# Finding better side chains for a binder to RNA pseudouridylate synthase

The target is RNA pseudouridylate synthase from *Sporolactobacillus inulinus*, in a sequence that may be only one domain of the protein.

Target sequence: MLVAKNRFSHERFFKMQKKREIHRRYLACVQGTIDQDQGVIDAPIGRKEGSAIERCVDWREGRRAITHYKVLQRSADWTLVAVRLQTGRTHQIRVHFASIGHPLLGDDLYGGPLTLINRQALHSFEVSFIHPFTGKLMHVHQQCPGDMLRLMHEPINLEKI

Starting binder, a 63-residue minibinder: NEAEEFVKALFPGFDKESEEDKKFMKKVLKAVEKERKRNGGKDNEELQKKIEQLIIKELAAYQ

The predicted pose of the binder on its target:
């Protein structure tokens, strides 16, 4: 029996890379007014029974999910937040904000209204990670799209937040 | 495949059992191949940068 040395080392390398942290920040516009200037949503997320795509808060069998937010602007109808993810579960921001009564604008699947925007009002403006092949620390920034800019009282300087 | 490994590195929650996640991976890899063809099949730093930006954008929209 022979085991190829480079195949075994290759699998070990990729397993180590899968444990690397990814830091993502988003802008999100949610329904209603959030009174707290910042907060943490710490609630496990699992699959919704009978659905191929929907997720929900699941205290019994859900996976760890933690979302940090800071309020940037408020109105009677919406709140603009900067969001930082400690974990990365599918639909995590969408489920977490819906679970606290503030679904994302345009997020029909999770109860957000379509009156102001026709897609979930969510934008990743910063991602930081260790490049899986070069090992370099990467910082990638993305400009806020026009449909989300139109929701705001005034443009947000993404460099200051 | 390097593109697939890049996606997985930035998507640690990828679920091999999820039909939705598998469709997403297919969609992204198809878009990567389109970009490579547009570049005449040449590997260079500019193409790699475009591919990485495409993957980052697609992941942000999916999650």
């Amino acid at each position: 029996m022979l085991v190829a040395k480079n195949r075994f080392s290759h699998e070990r390398f990729f397993k180590m890379q899968k444990k690397r942290e990814i830091h993502r920040r988003y802008l999100a516009c949610v329904q209603g007014t959030i009174d707290q200037d910042q907060g943490v949503i710490d609630a496990p997320i699992g699959r919704k029974e009978g659905s191929a795509i929907e997720r929900c808060v699941d205290w019994r069998e859900g996976r760890r999910a933690i979302t940090h937010y800071k309020v940037l602007q408020r109105s009677a109808d919406w709140t603009l937040v900067a969001v930082r993810l400690q974990t990365g579960r599918t639909h995590q921001i969408r489920v977490h904000f819906a679970s606290i009564g503030h679904p994302l604008l345009g997020d029909d699947l999770y109860g957000g209204p379509l009156t102001l925007i026709n897609r979930q009002a969510l934008h990743s403006f910063e991602v930081s990670f260790i490049h899986p092949f070069t090992g370099k620390l990467m910082h990638v920034h993305q400009q806020c799209p026009g449909d989300m800019l139109r929701l705001m009282h005034e443009p947000i300087n993404l460099e200051k937040i | 495949n390097e593109a697939e490994e890049f996606v997985k590195a930035l998507f640690p929650g990828f679920d091999k059992e999820s039909e939705e996640d598998k469709k997403f991976m297919k969609k992204v890899l198809k878009a990567v191949e389109k970009e490579r063809k547009r570049n005449g099949g040449k590997d260079n730093e500019e193409l790699q940068k475009k591919i990485e930006q495409l993957i980052i954008k697609e992941l942000a929209a999916y999650q």

All structures here are computed models, and the effect of each mutation was worked out by comparing interface scores from a structure prediction model, so nothing below was measured in a laboratory.

1. What happens if the charge at binder position 20 is reversed? E20 sits in helix 2 of the binder, where its side chain rests against I53 of the target. The mutation E20→R replaces an acid with a longer, positively charged side chain. The modelled interface deteriorates sharply, and the parent sequence stays as it was. The model no longer gives the new arginine a position that can be trusted, so its contacts cannot be read. A likely reason is charge: this face of the target carries several arginines, including R47 and R55, and a further positive charge would tend to be repelled.

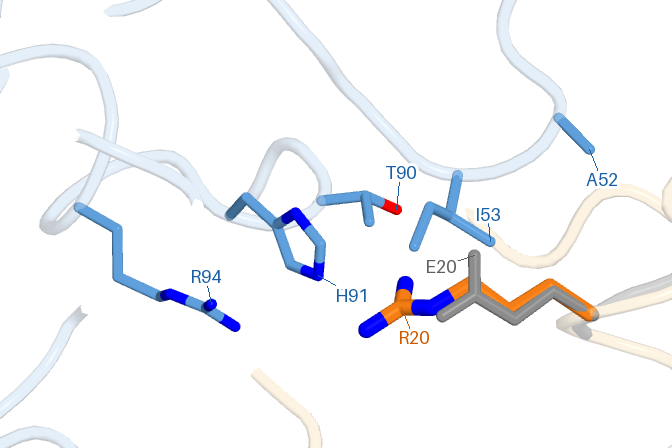
Close-up of E20→R, with the old side chain in gray, the new one in orange and target residues A52, I53, T90, H91 and R94 in blue. Here and below, any dashes link polar atoms that lie close in one sampled model; the discussion ignores those that don't recur across predictions.

2. Can two contact residues near the start of the binder be made smaller? The mutant E5→T/F11→I changes both at once. E5, in helix 1, lies against F14 and F133 of the target, while F11, in the loop that follows, makes only light contact with the target's I22 and T90. The double mutant is expected to be a much weaker binder, and the parent sequence is kept. Neither new side chain is placed with any confidence. Both mutations remove bulk, which may cost contact surface, but this mutant alone cannot say which of them does the damage.

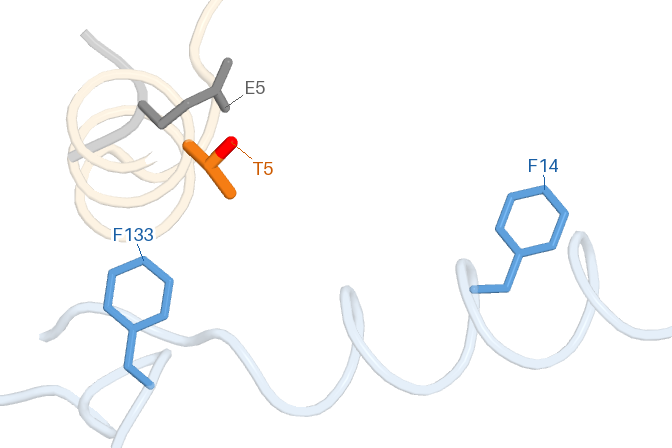
Close-up of E5→T, with target residues F14 and F133.

3. What if the side chains in helix 1 are trimmed more gently, keeping their chemical character? E5→D/L10→V shortens an acid and a hydrophobic residue. In the parent sequence, E5 touches F14 and F133 of the target; L10 lies on the target's F129, and its backbone hydrogen-bonds to R24. The calculation strongly disfavors the pair, which is not carried forward. D5 now only grazes F133, and V10 makes slight contact with I22 and R24, having lost both F129 and the backbone hydrogen bond. The shorter side chains probably reach less of the target, though the two effects cannot be separated.

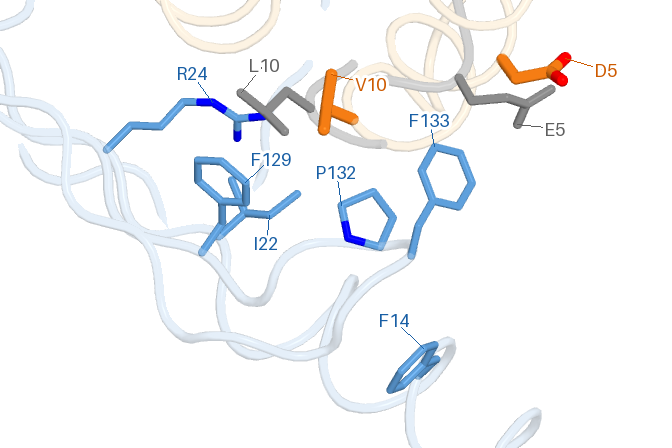
Close-up of L10→V and E5→D, with target residues F14, I22, R24, F129, P132 and F133.

4. Does helix 3 accept a charge at position 56 along with an aromatic ring at position 59? In I56→K/L59→Y, the first mutation replaces an isoleucine that sits against V127, F129 and V140 of the target, and the second replaces a leucine that lightly touches the target's R24. In silico, the mutant underperforms the parent sequence by a wide margin, and the parent stays. Neither new side chain has a dependable position. Lysine's charge is a plausible problem, since I56 faces three hydrophobic target residues, but the part played by Y59 remains unknown.

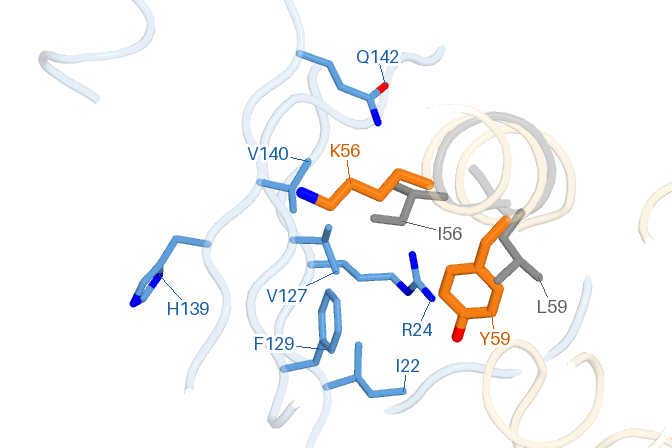
Close-up of I56→K and L59→Y, with target residues I22, R24, V127, F129, H139, V140 and Q142.

5. Can leucine at position 10 be swapped for its isomer while a lysine is added near the end of helix 3? The mutant is L10→I/A61→K. L10 contacts the target's F129 and hydrogen-bonds to R24 through its backbone, and A61 only brushes Q120 of the target. The modelled interaction gets weaker, by a plain rather than a drastic amount, so the parent sequence is unchanged. I10 keeps both the F129 contact and the backbone hydrogen bond, while K61 has no lasting contact with the target. The contacts therefore do little to explain the loss, and the mutant does not show which mutation is responsible.

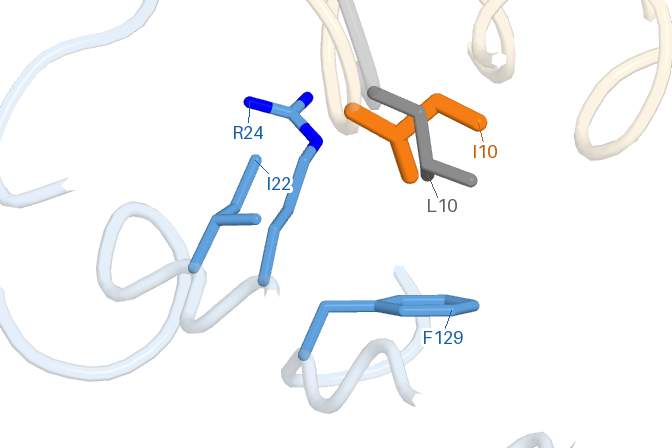
Close-up of L10→I, with target residues I22, R24 and F129.

6. What does an aromatic ring do at the very end of the binder? Q63, the last residue, sits in a loop and lightly touches R24, Y26, G88, H91 and R94 of the target. The mutation Q63→F makes it large and hydrophobic. The modelled interface improves greatly, and F63 becomes part of the parent sequence. The phenylalanine now lies against R24, G88 and R89, and its backbone pairs with the backbones of H91 and Q92. Elsewhere in the binder, E20 gains contact with the target's R55, and Y62 gains a hydrogen bond to T90. The broad ring probably covers more of this surface than glutamine could, including the flanks of the arginines.

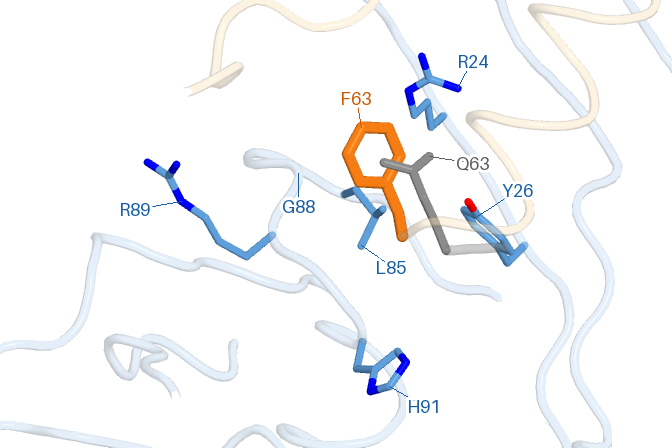
Close-up of Q63→F, with target residues R24, Y26, L85, G88, R89 and H91.

7. Is there room for a ring in helix 1 as well? A9 is a small residue resting on P132 of the target, and A9→F gives it a much larger side chain. The mutant is expected to be a weaker binder, so A9 stays in the parent sequence. F9 does collect contacts, touching F14, Q17, K18, F129 and P132 of the target, and L10 picks up I22. But the whole binder shifts: E5 and F6 lose the target's F133, and E20 loses R55. The added bulk seems to push helix 1 out of a fit that worked better.

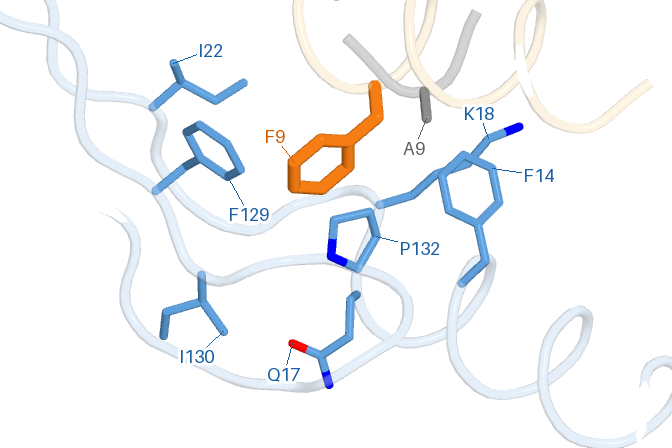
Close-up of A9→F, with target residues F14, Q17, K18, I22, F129, I130 and P132.

8. Could two new acids find partners on the target? G13→D/S18→D places them in loop positions on either side of the binder's existing D15. G13 only grazes the target's R89, and S18 has no lasting contact. The double mutant outperforms the parent sequence in silico and replaces it. D13 now touches T87 and R89, its side chain hydrogen-bonds to the backbone of G88, and its own backbone hydrogen-bonds to R89. D18 forms a salt bridge with the target's R55, and F63 adds a backbone pairing with I93. Negative charges facing arginines make a sensible explanation, but the two mutations arrive together, so their shares are unknown.

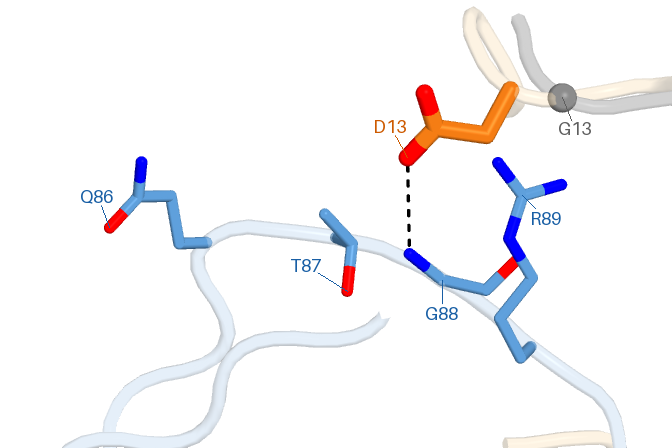
Close-up of G13→D, with target residues Q86, T87, G88 and R89.

9. How does phenylalanine at position 9 fare in the new parent sequence, alongside a change at position 62? The mutant is A9→F/Y62→M. A9 rests on the target's P132; Y62, at the end of helix 3, touches T90, hydrogen-bonds to it, and pairs backbone to backbone with H91. The calculation disfavors the mutant, and neither mutation is kept. F9 reaches R20, F129 and P132 of the target, but E2 and E5 of the binder both lose F133. M62 keeps its contact with T90 and the backbone pairing, yet loses the hydrogen bond, as its side chain has no hydroxyl group. D21 of the binder now hydrogen-bonds to T90 instead. Either mutation could contribute to the loss.

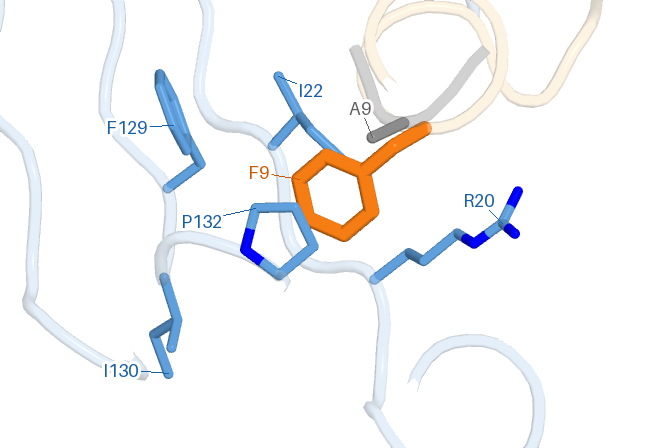
Close-up of A9→F, with target residues R20, I22, F129, I130 and P132.

10. What if the small residue in helix 3 is the one enlarged? A60 makes a backbone hydrogen bond to Y26 of the target, and A60→F adds a ring there. The modelled interface deteriorates severely, and the parent sequence keeps its alanine. F60 retains the hydrogen bond and gains S124, V127, V140 and Q142 of the target, while D18 forms a salt bridge with R47 and I56 touches V140. Against that, L10 loses its backbone hydrogen bond to R24, Y62 loses its backbone pairing with H91, and F63 loses R89. The extra bulk appears to disturb established contacts, and the new ones do not make up for them.

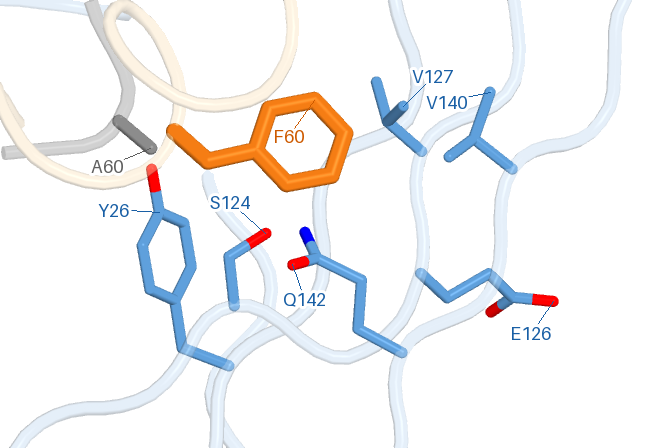
Close-up of A60→F, with target residues Y26, S124, E126, V127, V140 and Q142.

11. Does position 63 need a phenylalanine, or will another ring do? In the parent sequence, F63 lies against R24, L85, G88 and R89 of the target, and its backbone pairs with Q92 and I93. F63→H substitutes a smaller, more polar ring. The mutant is predicted to be a far weaker binder and is set aside. H63 gains a side-chain hydrogen bond to the backbone of G88, but G88 is also the only residue it still packs against, and the backbone pairing with I93 is gone. D13 of the binder also loses T87, though D21 gains a hydrogen bond to T90. Histidine's polarity and smaller size probably suit this spot poorly.

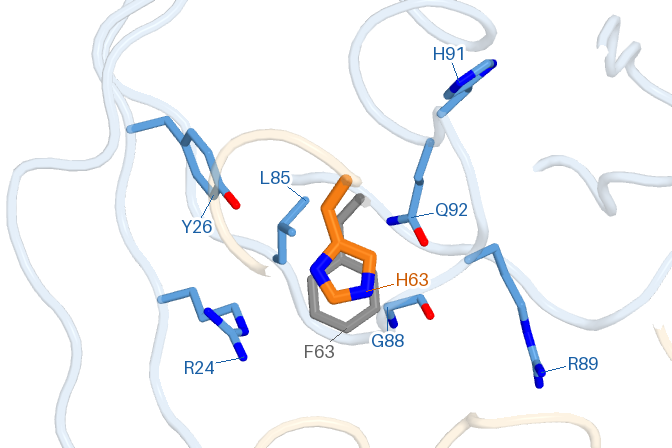
Close-up of F63→H, with target residues R24, Y26, L85, G88, R89, H91 and Q92.

12. What does a proline do near the start of helix 2? E19 has no lasting contact with the target, and E19→P removes its charge and stiffens the backbone. The calculation sees practically no difference, and the parent sequence is retained. P19 makes only a faint contact with R47 of the target. With so little touching the target before or after, a neutral result is unsurprising.

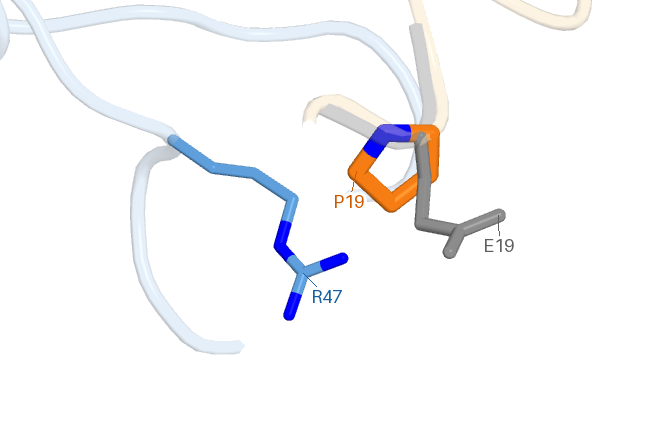
Close-up of E19→P, with target residue R47.

13. Can the acid at position 17 be replaced by a hydrophobic residue? E17 lies in the loop before helix 2 and lightly touches R63 of the target; E17→M takes away its charge. The modelled interaction gets much weaker, so E17 stays. The model does not place M17 reliably, which leaves no new contacts to interpret. Losing a negative charge close to a target arginine is a reasonable suspect, although the original contact was slight.

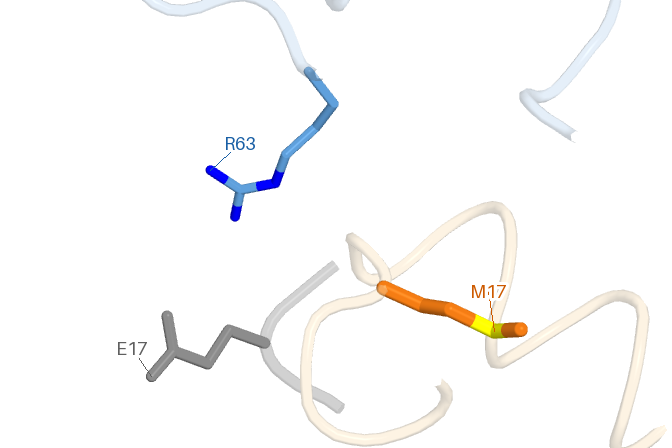
Close-up of E17→M, with target residue R63.

14. Does position 59 in helix 3 tolerate a polar side chain? L59 touches R24 and Y26 of the target only lightly, and L59→Q exchanges a hydrophobic residue for a polar one of similar size. The mutant underperforms the parent sequence and is dropped. Q59 makes the same faint contacts with the same two residues, so the contacts do not explain the decline. The loss of hydrophobic character may matter, but that is only a guess.

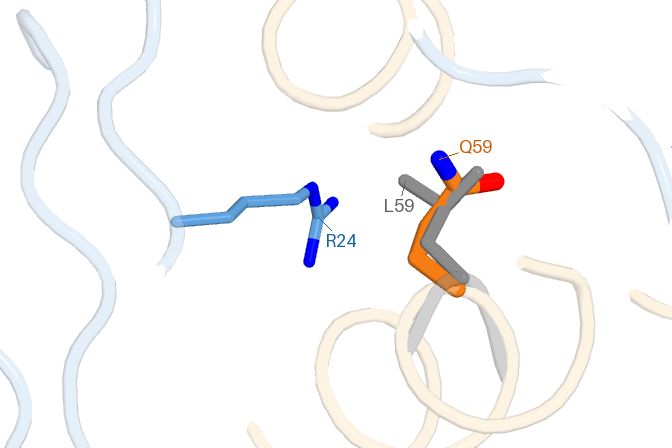
Close-up of L59→Q, with target residue R24.

15. What does F11→I do by itself? F11, in the loop after helix 1, now makes just a light contact with G88 of the target. This single mutation is strongly disfavored by the calculation, and the parent sequence keeps F11. I11 grazes R24 and G88, so its own contacts hardly change, but its neighbors' do. P12 and D13 both move onto K19 of the target, and D21 gains a hydrogen bond to T90. Meanwhile D13 loses T87 and its backbone hydrogen bond to R89, and E52 no longer packs against H131. The smaller, non-aromatic side chain may support this loop less well.

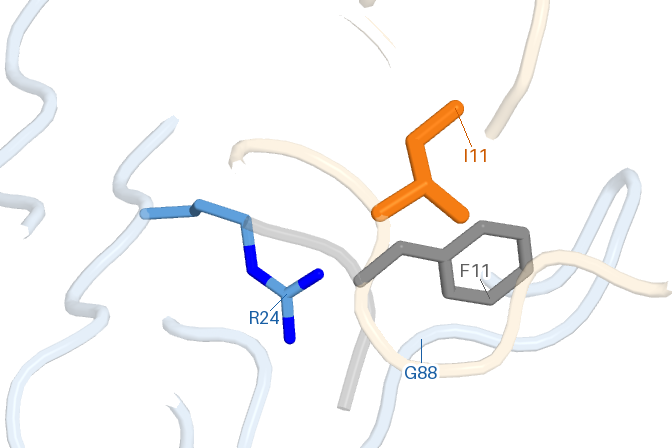
Close-up of F11→I, with target residues R24 and G88.

16. Would a hydrophobic residue without a ring serve at position 63? F63→L tests this against the phenylalanine, which touches R24, L85, G88 and R89 of the target and pairs its backbone with Q92 and I93. The mutant is expected to be a weaker binder, though its loss is smaller than the histidine mutant's, and F63 remains. L63 still lies against R24 and G88, and its backbone pairs with H91 and Q92, but L85 and R89 are no longer covered. Leucine shares the hydrophobic character but not the broad ring, which fits a partial loss.

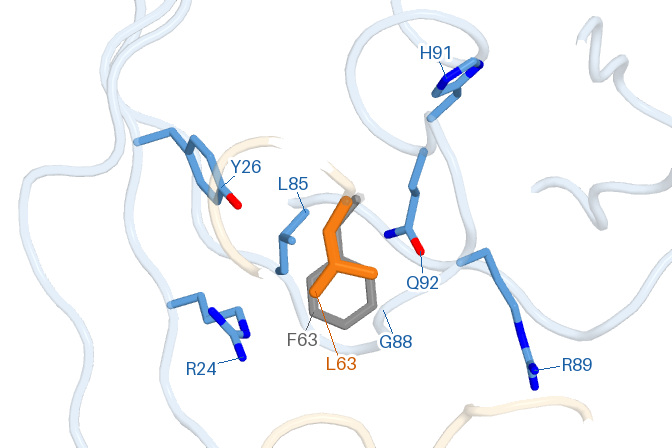
Close-up of F63→L, with target residues R24, Y26, L85, G88, R89, H91 and Q92.

17. What if two residues that do not touch the target are changed together? In E19→P/K57→I, the first lies in helix 2 and the second in helix 3, and neither has a lasting contact with the target. The modelled interface deteriorates, and the parent sequence stands. P19 and I57 make no lasting contact either, so the contacts offer no explanation. Because E19→P alone was neutral, suspicion falls on K57→I or on the combination.

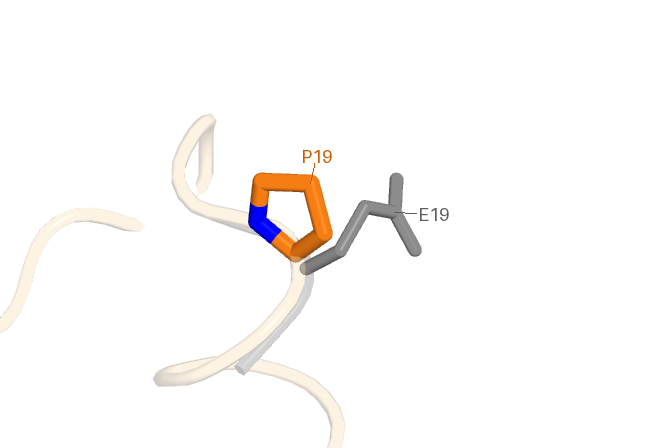
Close-up of E19→P, where no target residue is close enough to be drawn.

18. Can the acid near the start of the binder become a tyrosine? E2, in helix 1, packs against F133 of the target, and E2→Y replaces its charge with an aromatic ring. The mutant scores level with the parent sequence, which is therefore kept. Y2 still packs against F133, so the one contact seen here survives the swap, in keeping with the neutral result.

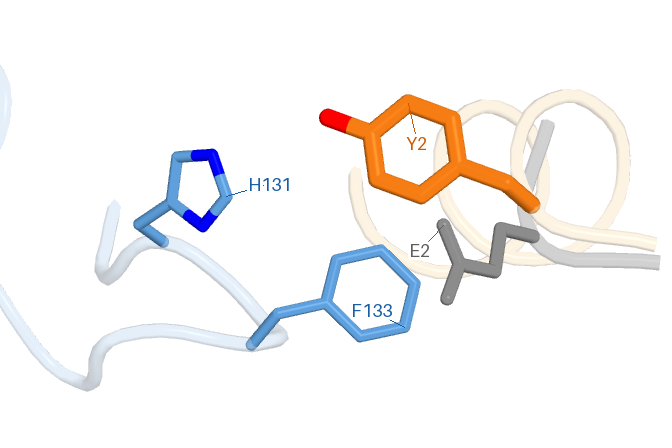
Close-up of E2→Y, with target residues H131 and F133.

The best design overall is therefore the parent sequence reached with G13→D/S18→D, which also carries Q63→F. It is predicted to be a far stronger binder than the starting design.

Final binder: NEAEEFVKALFPDFDKEDEEDKKFMKKVLKAVEKERKRNGGKDNEELQKKIEQLIIKELAAYF

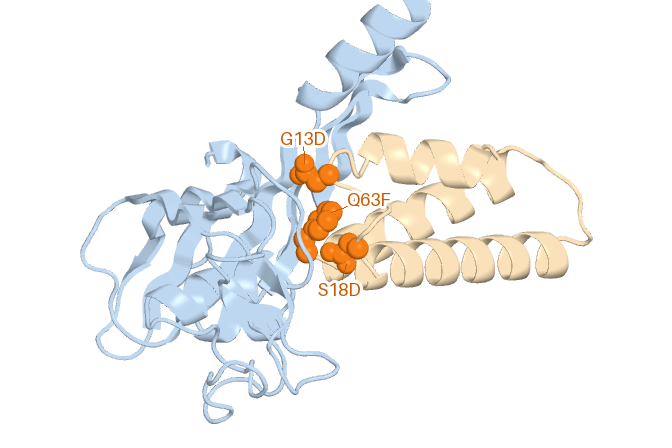
The whole final complex, with the target in pale blue, the binder in pale orange and the side chains that differ from the start shown as orange spheres.

What does this target want from a binder? The clearest preference is at binder position 63, where the predictions favor a large, hydrophobic, aromatic side chain against R24, L85, G88 and R89 of the target. Phenylalanine outperforms glutamine, leucine and histidine there.

The target's arginines favor acids. D13 and D18 help as a pair, reaching R89 and R55, and replacing E17 or E20 is costly in the model. Positive charge at position 20 is best avoided.

Helix 1 and helix 3 present hydrophobic residues to the target's F129, and the predictions favor keeping L10 and I56, although both were only changed alongside other residues. F11 is worth keeping despite its light contact, since isoleucine alone does harm there. Positions 9 and 60 favor small residues: phenylalanine gains contacts at both but weakens the modelled interface, most clearly at 60. Y62 offers T90 a hydrogen bond, though its value was never tested alone.

Positions 2 and 19 look more forgiving, at least toward tyrosine and proline respectively. Overall, the predictions favor filling the edge near G88 and matching the arginines with acids, without forcing bulk into helices that already fit.